# Reviewing a nanobody interface with a DUF2384 domain-containing protein

The target is a DUF2384 domain-containing protein, possibly a single domain of it, and the binder is a 122-residue nanobody.

Target sequence: MNGQSISDQTWAGVRAEFTLPSLELVRRRLSELMEDPEPVIRQLVRVFIDDGTFCPGFQFLSGGQLHPTVTGLFRRAMELDIPHNYFTTWMVTPSRDLAGSRPVDRLKTNPAPLHRALESFRWR

Starting binder: QVQLQESGGGLVQPGGSLRLSCAASGYDISRYSSNWVRQAPGEGREWVSGIDPDSGRTYYADSVKGRFTIARDNVKNTLYLLMDSLKSDDTAVYYCARGLFFSRPTDSYDYWGQGTQVTVSS

Predicted starting complex, target first:
């Protein structure tokens, strides 16, 4: 029920704004940029759609570096047992805890409240 | 060494058209995302359009959808932005930029051109 209730429209939106490369493609591209990509690969935010694993593009900075706020939020989400797909949905959904902003929009402007907002997230 | 060089900017009247070019060197343009970003005076950077290198899909900001067309020529290793129905709000410096993956947030782009000025004056 959990991950399967997330609409195709949500994934289409993530793809259009941020991209949604497959894990295979991400692994290949990181291997072209760095000698040992495995530490970065281990920290990747993932979503599971049908039979595939994908990596939302909002986590990437230039040169294949991961956004430290996103990585930190994801680690905390896993500690809270938030399902992978719901973490990404949370990142791109306007939140009352953020005065109607999406968490992804706060990465550049004011990330300070994001950890508290994640703690309050009710994913069912 | 990776370099990007824009050209084709200029002064144009409202309703007019321009074609911007971005010559890429030091890498194969078909393997990376290709993006146009603009910056008006006193404003932040605004993503305009991009191409996902893996799917070939093109994407546009709502503000330019239907008026601008992004294209690339893999033989010439060149990115283009065809701008039609130009408005005063389109006045900006236009940059081409490369990303590892397609993404609208410009923090993900690793190489940038120096920009070309587009001025739409009444």
């Amino acid at each position: 029920m959990n991950g399967q209730s997330i609409s195709d429209q949500t994934w289409a939106g993530v793809r259009a704004e941020f991209t949604l490369p497959s894990l295979e493609l991400v692994r290949r591209r990181l291997s072209e940029l760095m000698e040992d990509p495995e530490p970065v690969i281990r920290q990747l935010v993932r979503v599971f759609i049908d039979d595939g694993t994908f990596c939302p593009g909002f986590q990437f900075l230039s040169g294949g570096q991961l956004h430290p706020t996103v990585t930190g939020l994801f680690r905390r989400a896993m500690e809270l047992d938030i399902p992978h797909n719901y973490f990404t949905t949370w990142m791109v959904t306007p939140s009352r805890d953020l005065a109607g902003s999406r968490p992804v929009d706060r990465l550049k402007t004011n990330p300070a409240p994001l950890h508290r907002a994640l703690e309050s997230f009710r994913w069912r | 060494q990776v370099q990007l060089q824009e050209s084709g900017g200029g002064l144009v009247q409202p309703g007019g058209s321009l074609r911007l070019s971005c010559a890429a060197s030091g890498y194969d343009i078909s393997r990376y995302s290709s993006n146009w970003v603009r910056q008006a005076p006193g404003e932040g950077r605004e993503w305009v359009s991009g191409i996902d290198p893996d799917s070939g899909r093109t994407y546009y900001a709502d503000s330019v959808k239907g008026r601008f067309t992004i294209a690339r020529d893999n033989v010439k290793n060149t990115l283009y932005l065809l701008m039609d129905s130009l408005k005063s709000d389109d006045t900006a410096v236009y940059y081409c930029a490369r990303g590892l993956f397609f993404s609208r947030p410009t923090d993900s782009y690793d190489y940038w051109g120096q920009g070309t000025q587009v001025t739409v004056s009444s």

Numbering runs sequentially along each chain and follows no antibody scheme. The site combines helices and loops from three stretches of the target: Arg15 to Leu33, Gly57 to His67, and Val104 to Lys108. The binder approaches mainly through CDR3, with support from CDR1 and CDR2. All structures are modelled, and all outcomes are predicted from those models rather than measured. Each step makes one change to the best design so far and is judged against it.

## The central stretch of CDR3

Step 1 puts glycine in place of Arg104, and predicted affinity is severely compromised. The arginine rests against target Glu17, and their backbones share a hydrogen bond. With glycine, the binder has no reliable placement, perhaps because the loop becomes too flexible to hold that pairing.

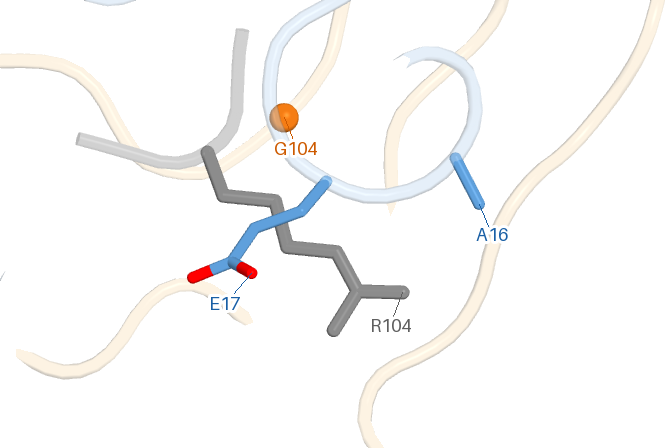
Glycine (orange) in place of Arg104 (gray), laid onto the earlier pose, with target Ala16 and Glu17 in blue. Here and below, any dashes link polar atoms that lie close in one sampled model; the text goes by what most predictions agree on, which may be fewer bonds.

Step 2, leucine in place of Phe102, is a large predicted regression. The ring lies against target Ala16 and Thr19, whereas leucine keeps only Thr19, and binder Ser103 loses target Phe18. New contacts from binder Asp107 to target Lys108, and from binder Ser108 to target Phe60 and Leu61, do not compensate. The ring probably helps seat this part of the loop.

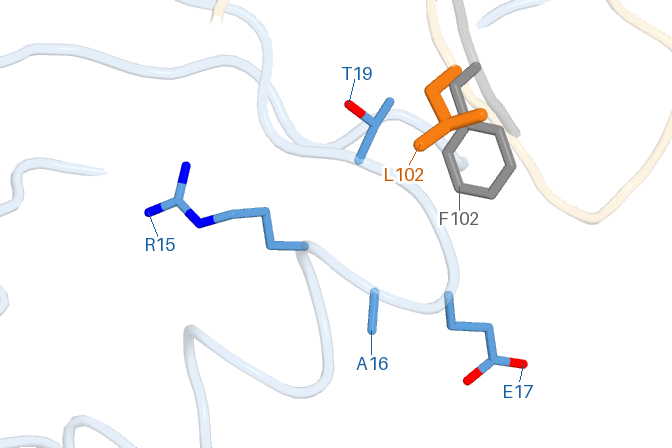
Leucine in place of Phe102, with target Arg15, Ala16, Glu17 and Thr19.

When step 3 puts aspartate in place of Ser108, expected affinity falls sharply. Serine only grazes target Phe60, Leu61 and Ser62, and the variant cannot be positioned with confidence. A negative charge may be costly beside these hydrophobic side chains and backbone carbonyls.

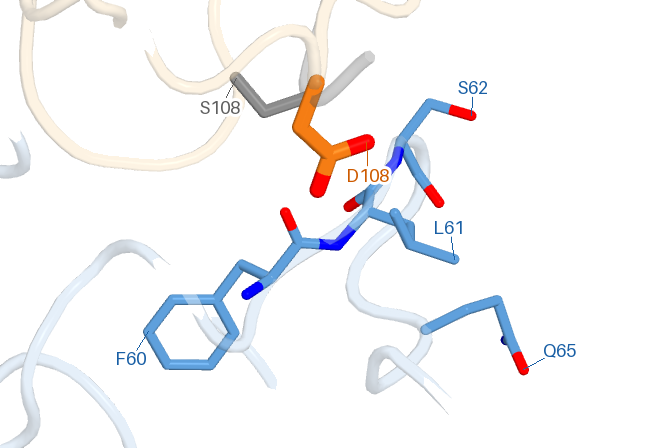
Aspartate in place of Ser108, laid onto the earlier pose, with target Phe60, Leu61 and Ser62.

Predicted affinity is badly compromised in step 4, with tryptophan in place of Leu100. Leucine fits against target Arg29 and Leu33, and its backbone hydrogen-bonds to Arg29. No dependable pose emerges with tryptophan, suggesting that the indole is too large for this space.

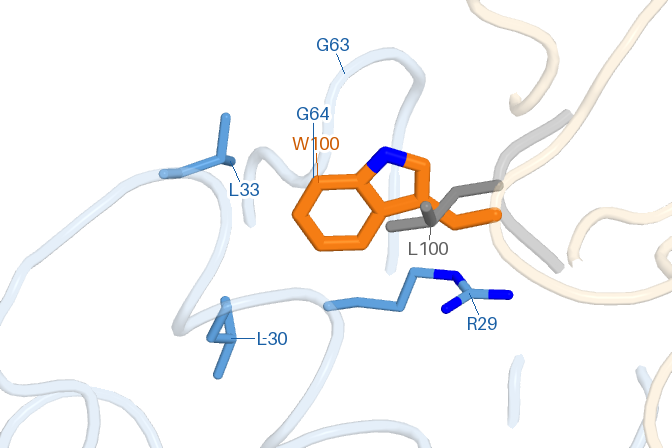
Tryptophan in place of Leu100, with target Arg29, Leu30 and Leu33.

## CDR2 and CDR3 along the hydrophobic surface

Step 5, tryptophan in place of Asp54 in CDR2, is a major setback in the prediction. Aspartate sits against target Leu25, while the variant finds no convincing binding position. A hydrophobic neighbour does not guarantee room for a large ring, and bulk may be the problem here.

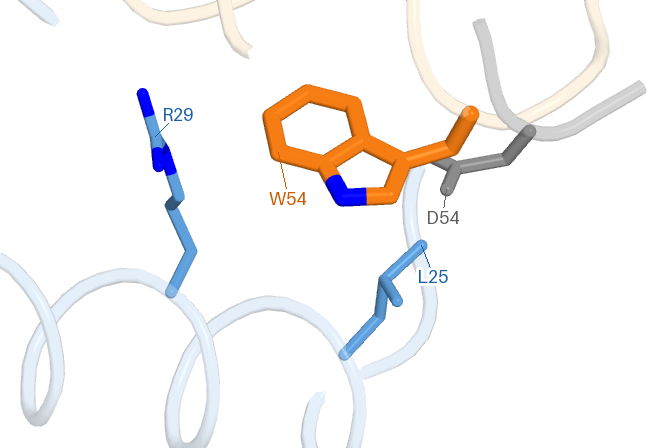
Tryptophan in place of Asp54, with target Leu25 and Arg29.

With leucine in place of Pro105 in step 6, computed affinity rises. Proline touches target Phe18, and leucine keeps that contact while reaching target Phe58 and Val104. Binder Phe102 also gains contact with target Glu17 and Phe18, although binder Leu100 loses its backbone hydrogen bond to Arg29. The longer, branched side chain appears to fill a hydrophobic patch more completely. Leu105 is carried forward.

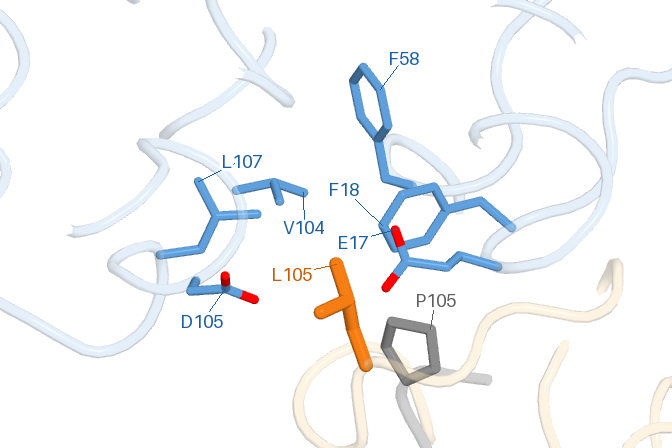
Leucine in place of Pro105, with target Phe18, Phe58 and Val104.

Predicted affinity is compromised in step 7 by alanine in place of Gly99. Glycine brushes target Ser62, whereas alanine makes no lasting target contact, though binder Ser108 gains a hydrogen bond to the backbone of target Phe60. These contacts do not explain the decline.

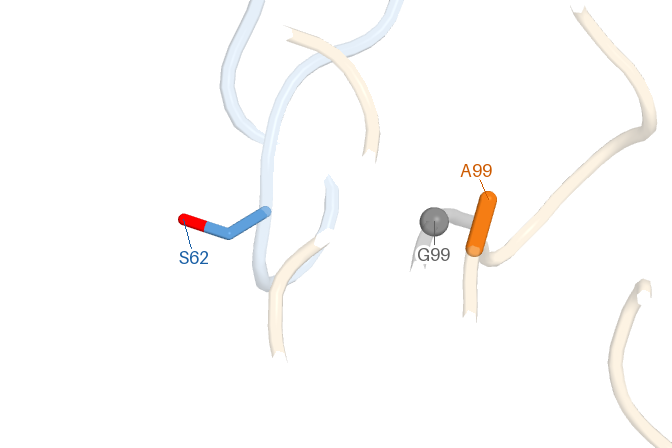
Alanine in place of Gly99, with target Ser62.

Step 8, glutamate in place of Ser108, is predicted to fall far behind the best design so far. Serine's light touch on target Phe60, Leu61 and Ser62 gives way to a complex with no trustworthy pose. Acids of both lengths fare badly, which points toward charge as the cause.

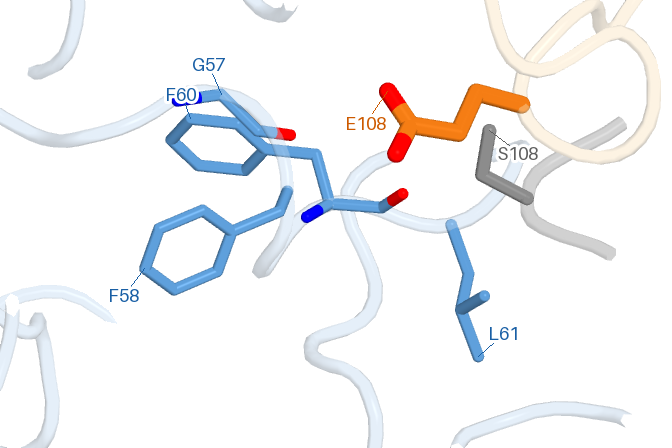
Glutamate in place of Ser108, with target Gly57, Phe58, Phe60 and Leu61.

When step 9 puts isoleucine in place of Asp54, modelled affinity falls. Both side chains lie against target Leu25, so the contacts offer no clear reason. Taken with the tryptophan result, this suggests a preference for something small and polar.

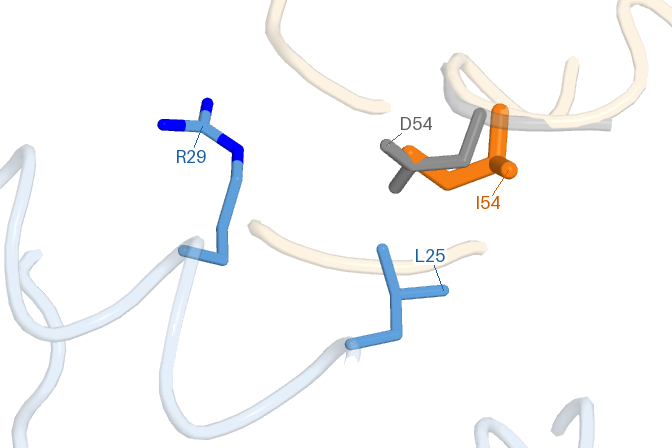
Isoleucine in place of Asp54, with target Leu25 and Arg29.

## The acidic side of CDR3

In step 10, asparagine in place of Asp107 weakens predicted affinity. Aspartate lies against target Lys108, while asparagine hydrogen-bonds to target His67 instead, and binder Asp110 gains a bond to the backbone of target Gly63. Attraction between the acid and the lysine may be worth more than these new bonds.

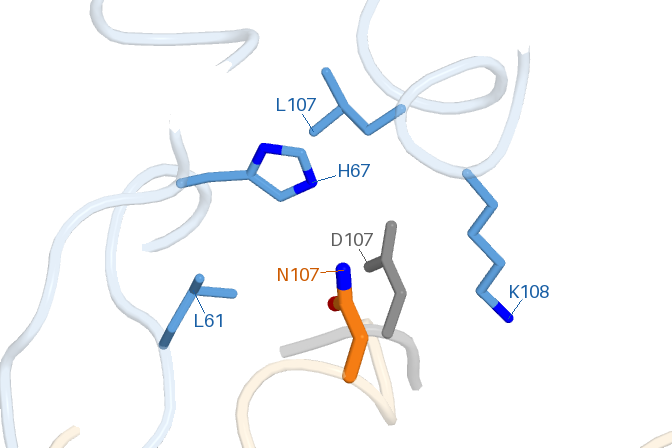
Asparagine in place of Asp107, with target His67 and Lys108.

Step 11, tyrosine in place of Asp110, is a predicted regression. Aspartate rests on target Ser62 and hydrogen-bonds to it, but tyrosine hardly reaches it. Ser62 instead bonds to binder Arg98 and, backbone to backbone, to binder Ser108. The ring seems to add bulk without a useful contact of its own.

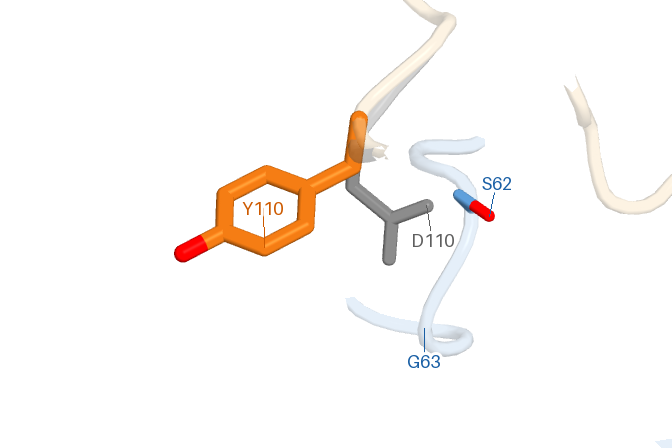
Tyrosine in place of Asp110, with target Ser62 and Gly63.

## Binder arginines facing target glutamates

When step 12 puts tryptophan in place of Arg31 in CDR1, expected affinity drops steeply. Arginine forms a salt bridge with target Glu32, despite lying near the like charge of target Arg29. Tryptophan keeps the backbone hydrogen bond to Arg29 and leans against that residue, but loses the bridge, which appears to matter more.

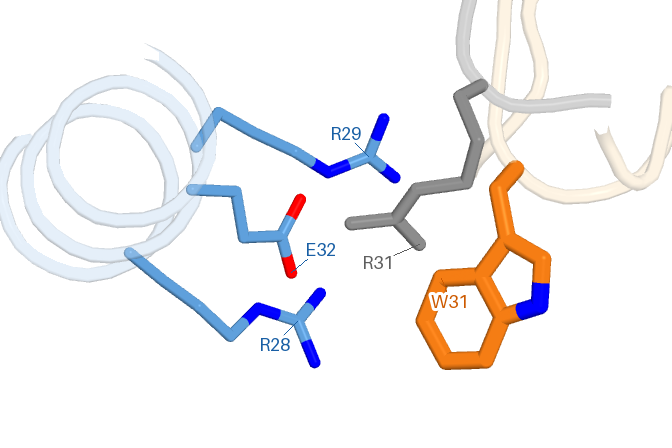
Tryptophan in place of Arg31, with target Arg28, Arg29 and Glu32.

Predicted affinity is heavily compromised in step 13 by asparagine in place of Arg104. In the best design so far, arginine contacts target Glu17 and Phe18 and forms a salt bridge with Glu17. Asparagine preserves the backbone pairing and packing with Glu17 and adds a hydrogen bond, but the bridge and the Phe18 contact disappear, and binder Leu105 loses target Val104. Together with the glycine result, this suggests that arginine's length and charge help position the loop.

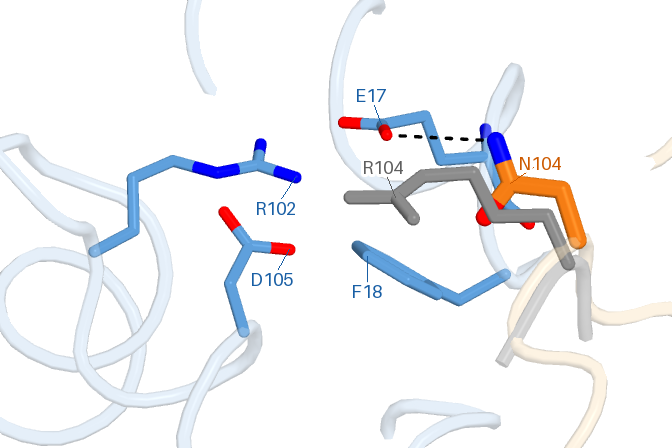
Asparagine in place of Arg104, with target Glu17 and Phe18.

## Polar contacts in CDR3 and CDR1

Step 14, asparagine in place of Ser108, is a predicted improvement. Where serine only skims the target, asparagine hydrogen-bonds to the backbones of target Phe58 and Phe60 and nestles against Phe58, although binder Phe102 loses target Phe18. An amide can donate hydrogen bonds to backbone carbonyls and a carboxylate cannot, which plausibly separates asparagine from aspartate and glutamate. Asn108 is kept alongside Leu105.

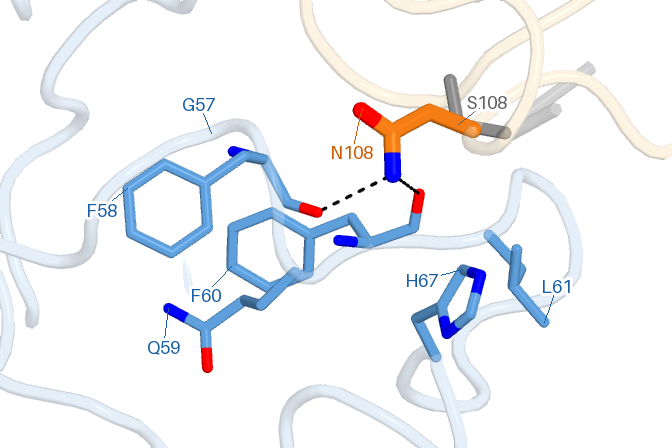
Asparagine in place of Ser108, with target Phe58, Phe60 and Leu61.

With threonine in place of Arg31 in step 15, computed affinity falls a long way. The backbone hydrogen bond to target Arg29 survives and binder Phe102 regains target Phe18, but the salt bridge to target Glu32 is gone. Large and small neutral replacements share this loss, making it the likeliest cause.

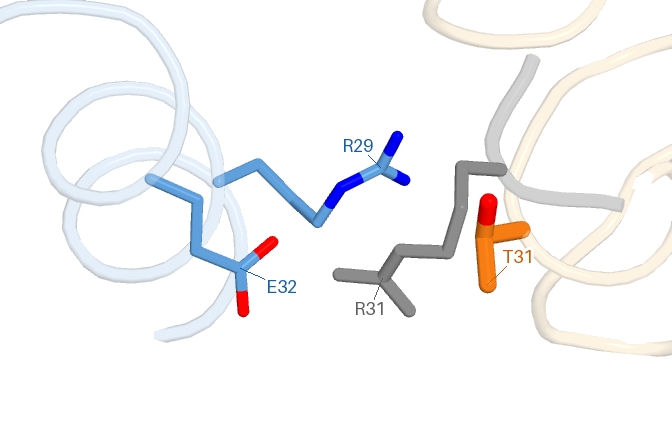
Threonine in place of Arg31, with target Arg29 and Glu32.

Predicted affinity improves in step 16, with glycine in place of Asp110. Aspartate hydrogen-bonds to the side chain of target Ser62 and the backbones of Ser62 and Gly63, while glycine scarcely meets Ser62. However, binder Arg98 gains hydrogen bonds with Ser62, and binder Asn108 settles against target Leu61. Tyrosine also brings in Arg98, so the difference may lie in the room or flexibility that glycine provides, though tyrosine is tested only without Asn108. Gly110 is kept.

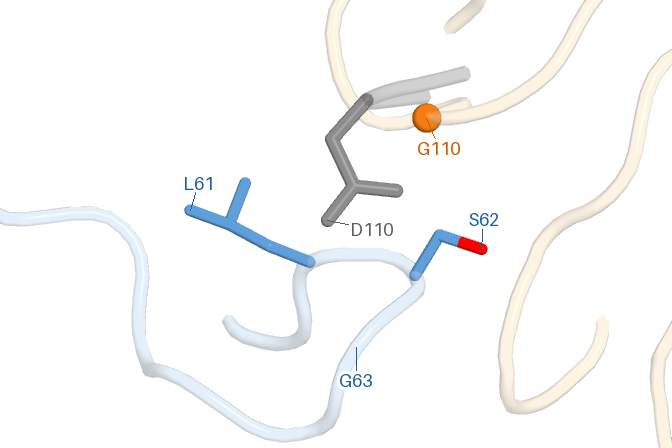
Glycine in place of Asp110, with target Leu61, Ser62 and Gly63.

## The interface as a whole

The best design overall has leucine in place of Pro105, asparagine in place of Ser108 and glycine in place of Asp110. It is predicted to be far better than the starting binder, and its interface is modelled with confidence.

Final binder: QVQLQESGGGLVQPGGSLRLSCAASGYDISRYSSNWVRQAPGEGREWVSGIDPDSGRTYYADSVKGRFTIARDNVKNTLYLLMDSLKSDDTAVYYCARGLFFSRLTDNYGYWGQGTQVTVSS

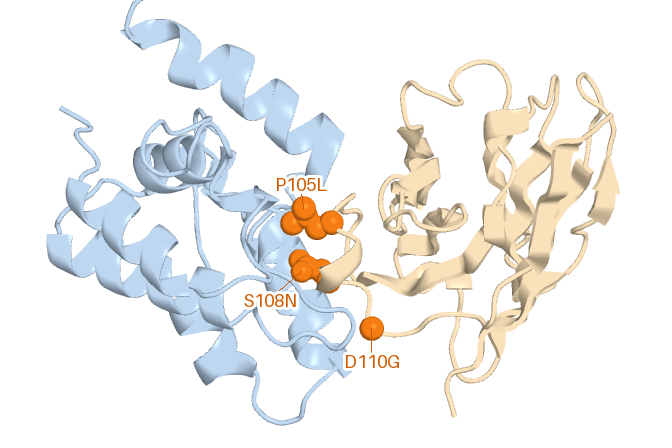
The final complex, with the target in pale blue, the binder in pale orange and the side chains that differ from the start as orange spheres.

The predictions favor a hydrophobic CDR3 centre: Leu100 against target Leu33 and Phe60, an aromatic Phe102 by target Thr19, and Leu105 reaching target Phe18, Phe58 and Val104. Binder Phe101 lies among target Pro21, Leu25, Val26, Arg29 and Phe60, though no step tests it.

Around that centre, they favor complementary charges, with binder Arg31, Arg104 and Asp107 facing target Glu32, Glu17 and Lys108 respectively. Along the target stretch from Phe58 to Ser62, they prefer a neutral amide at binder position 108 and glycine at 99 and 110. They argue against acids at binder position 108, neutral replacements at 31, 104 or 107, hydrophobic replacements for Asp54, and large rings at 100 or 110.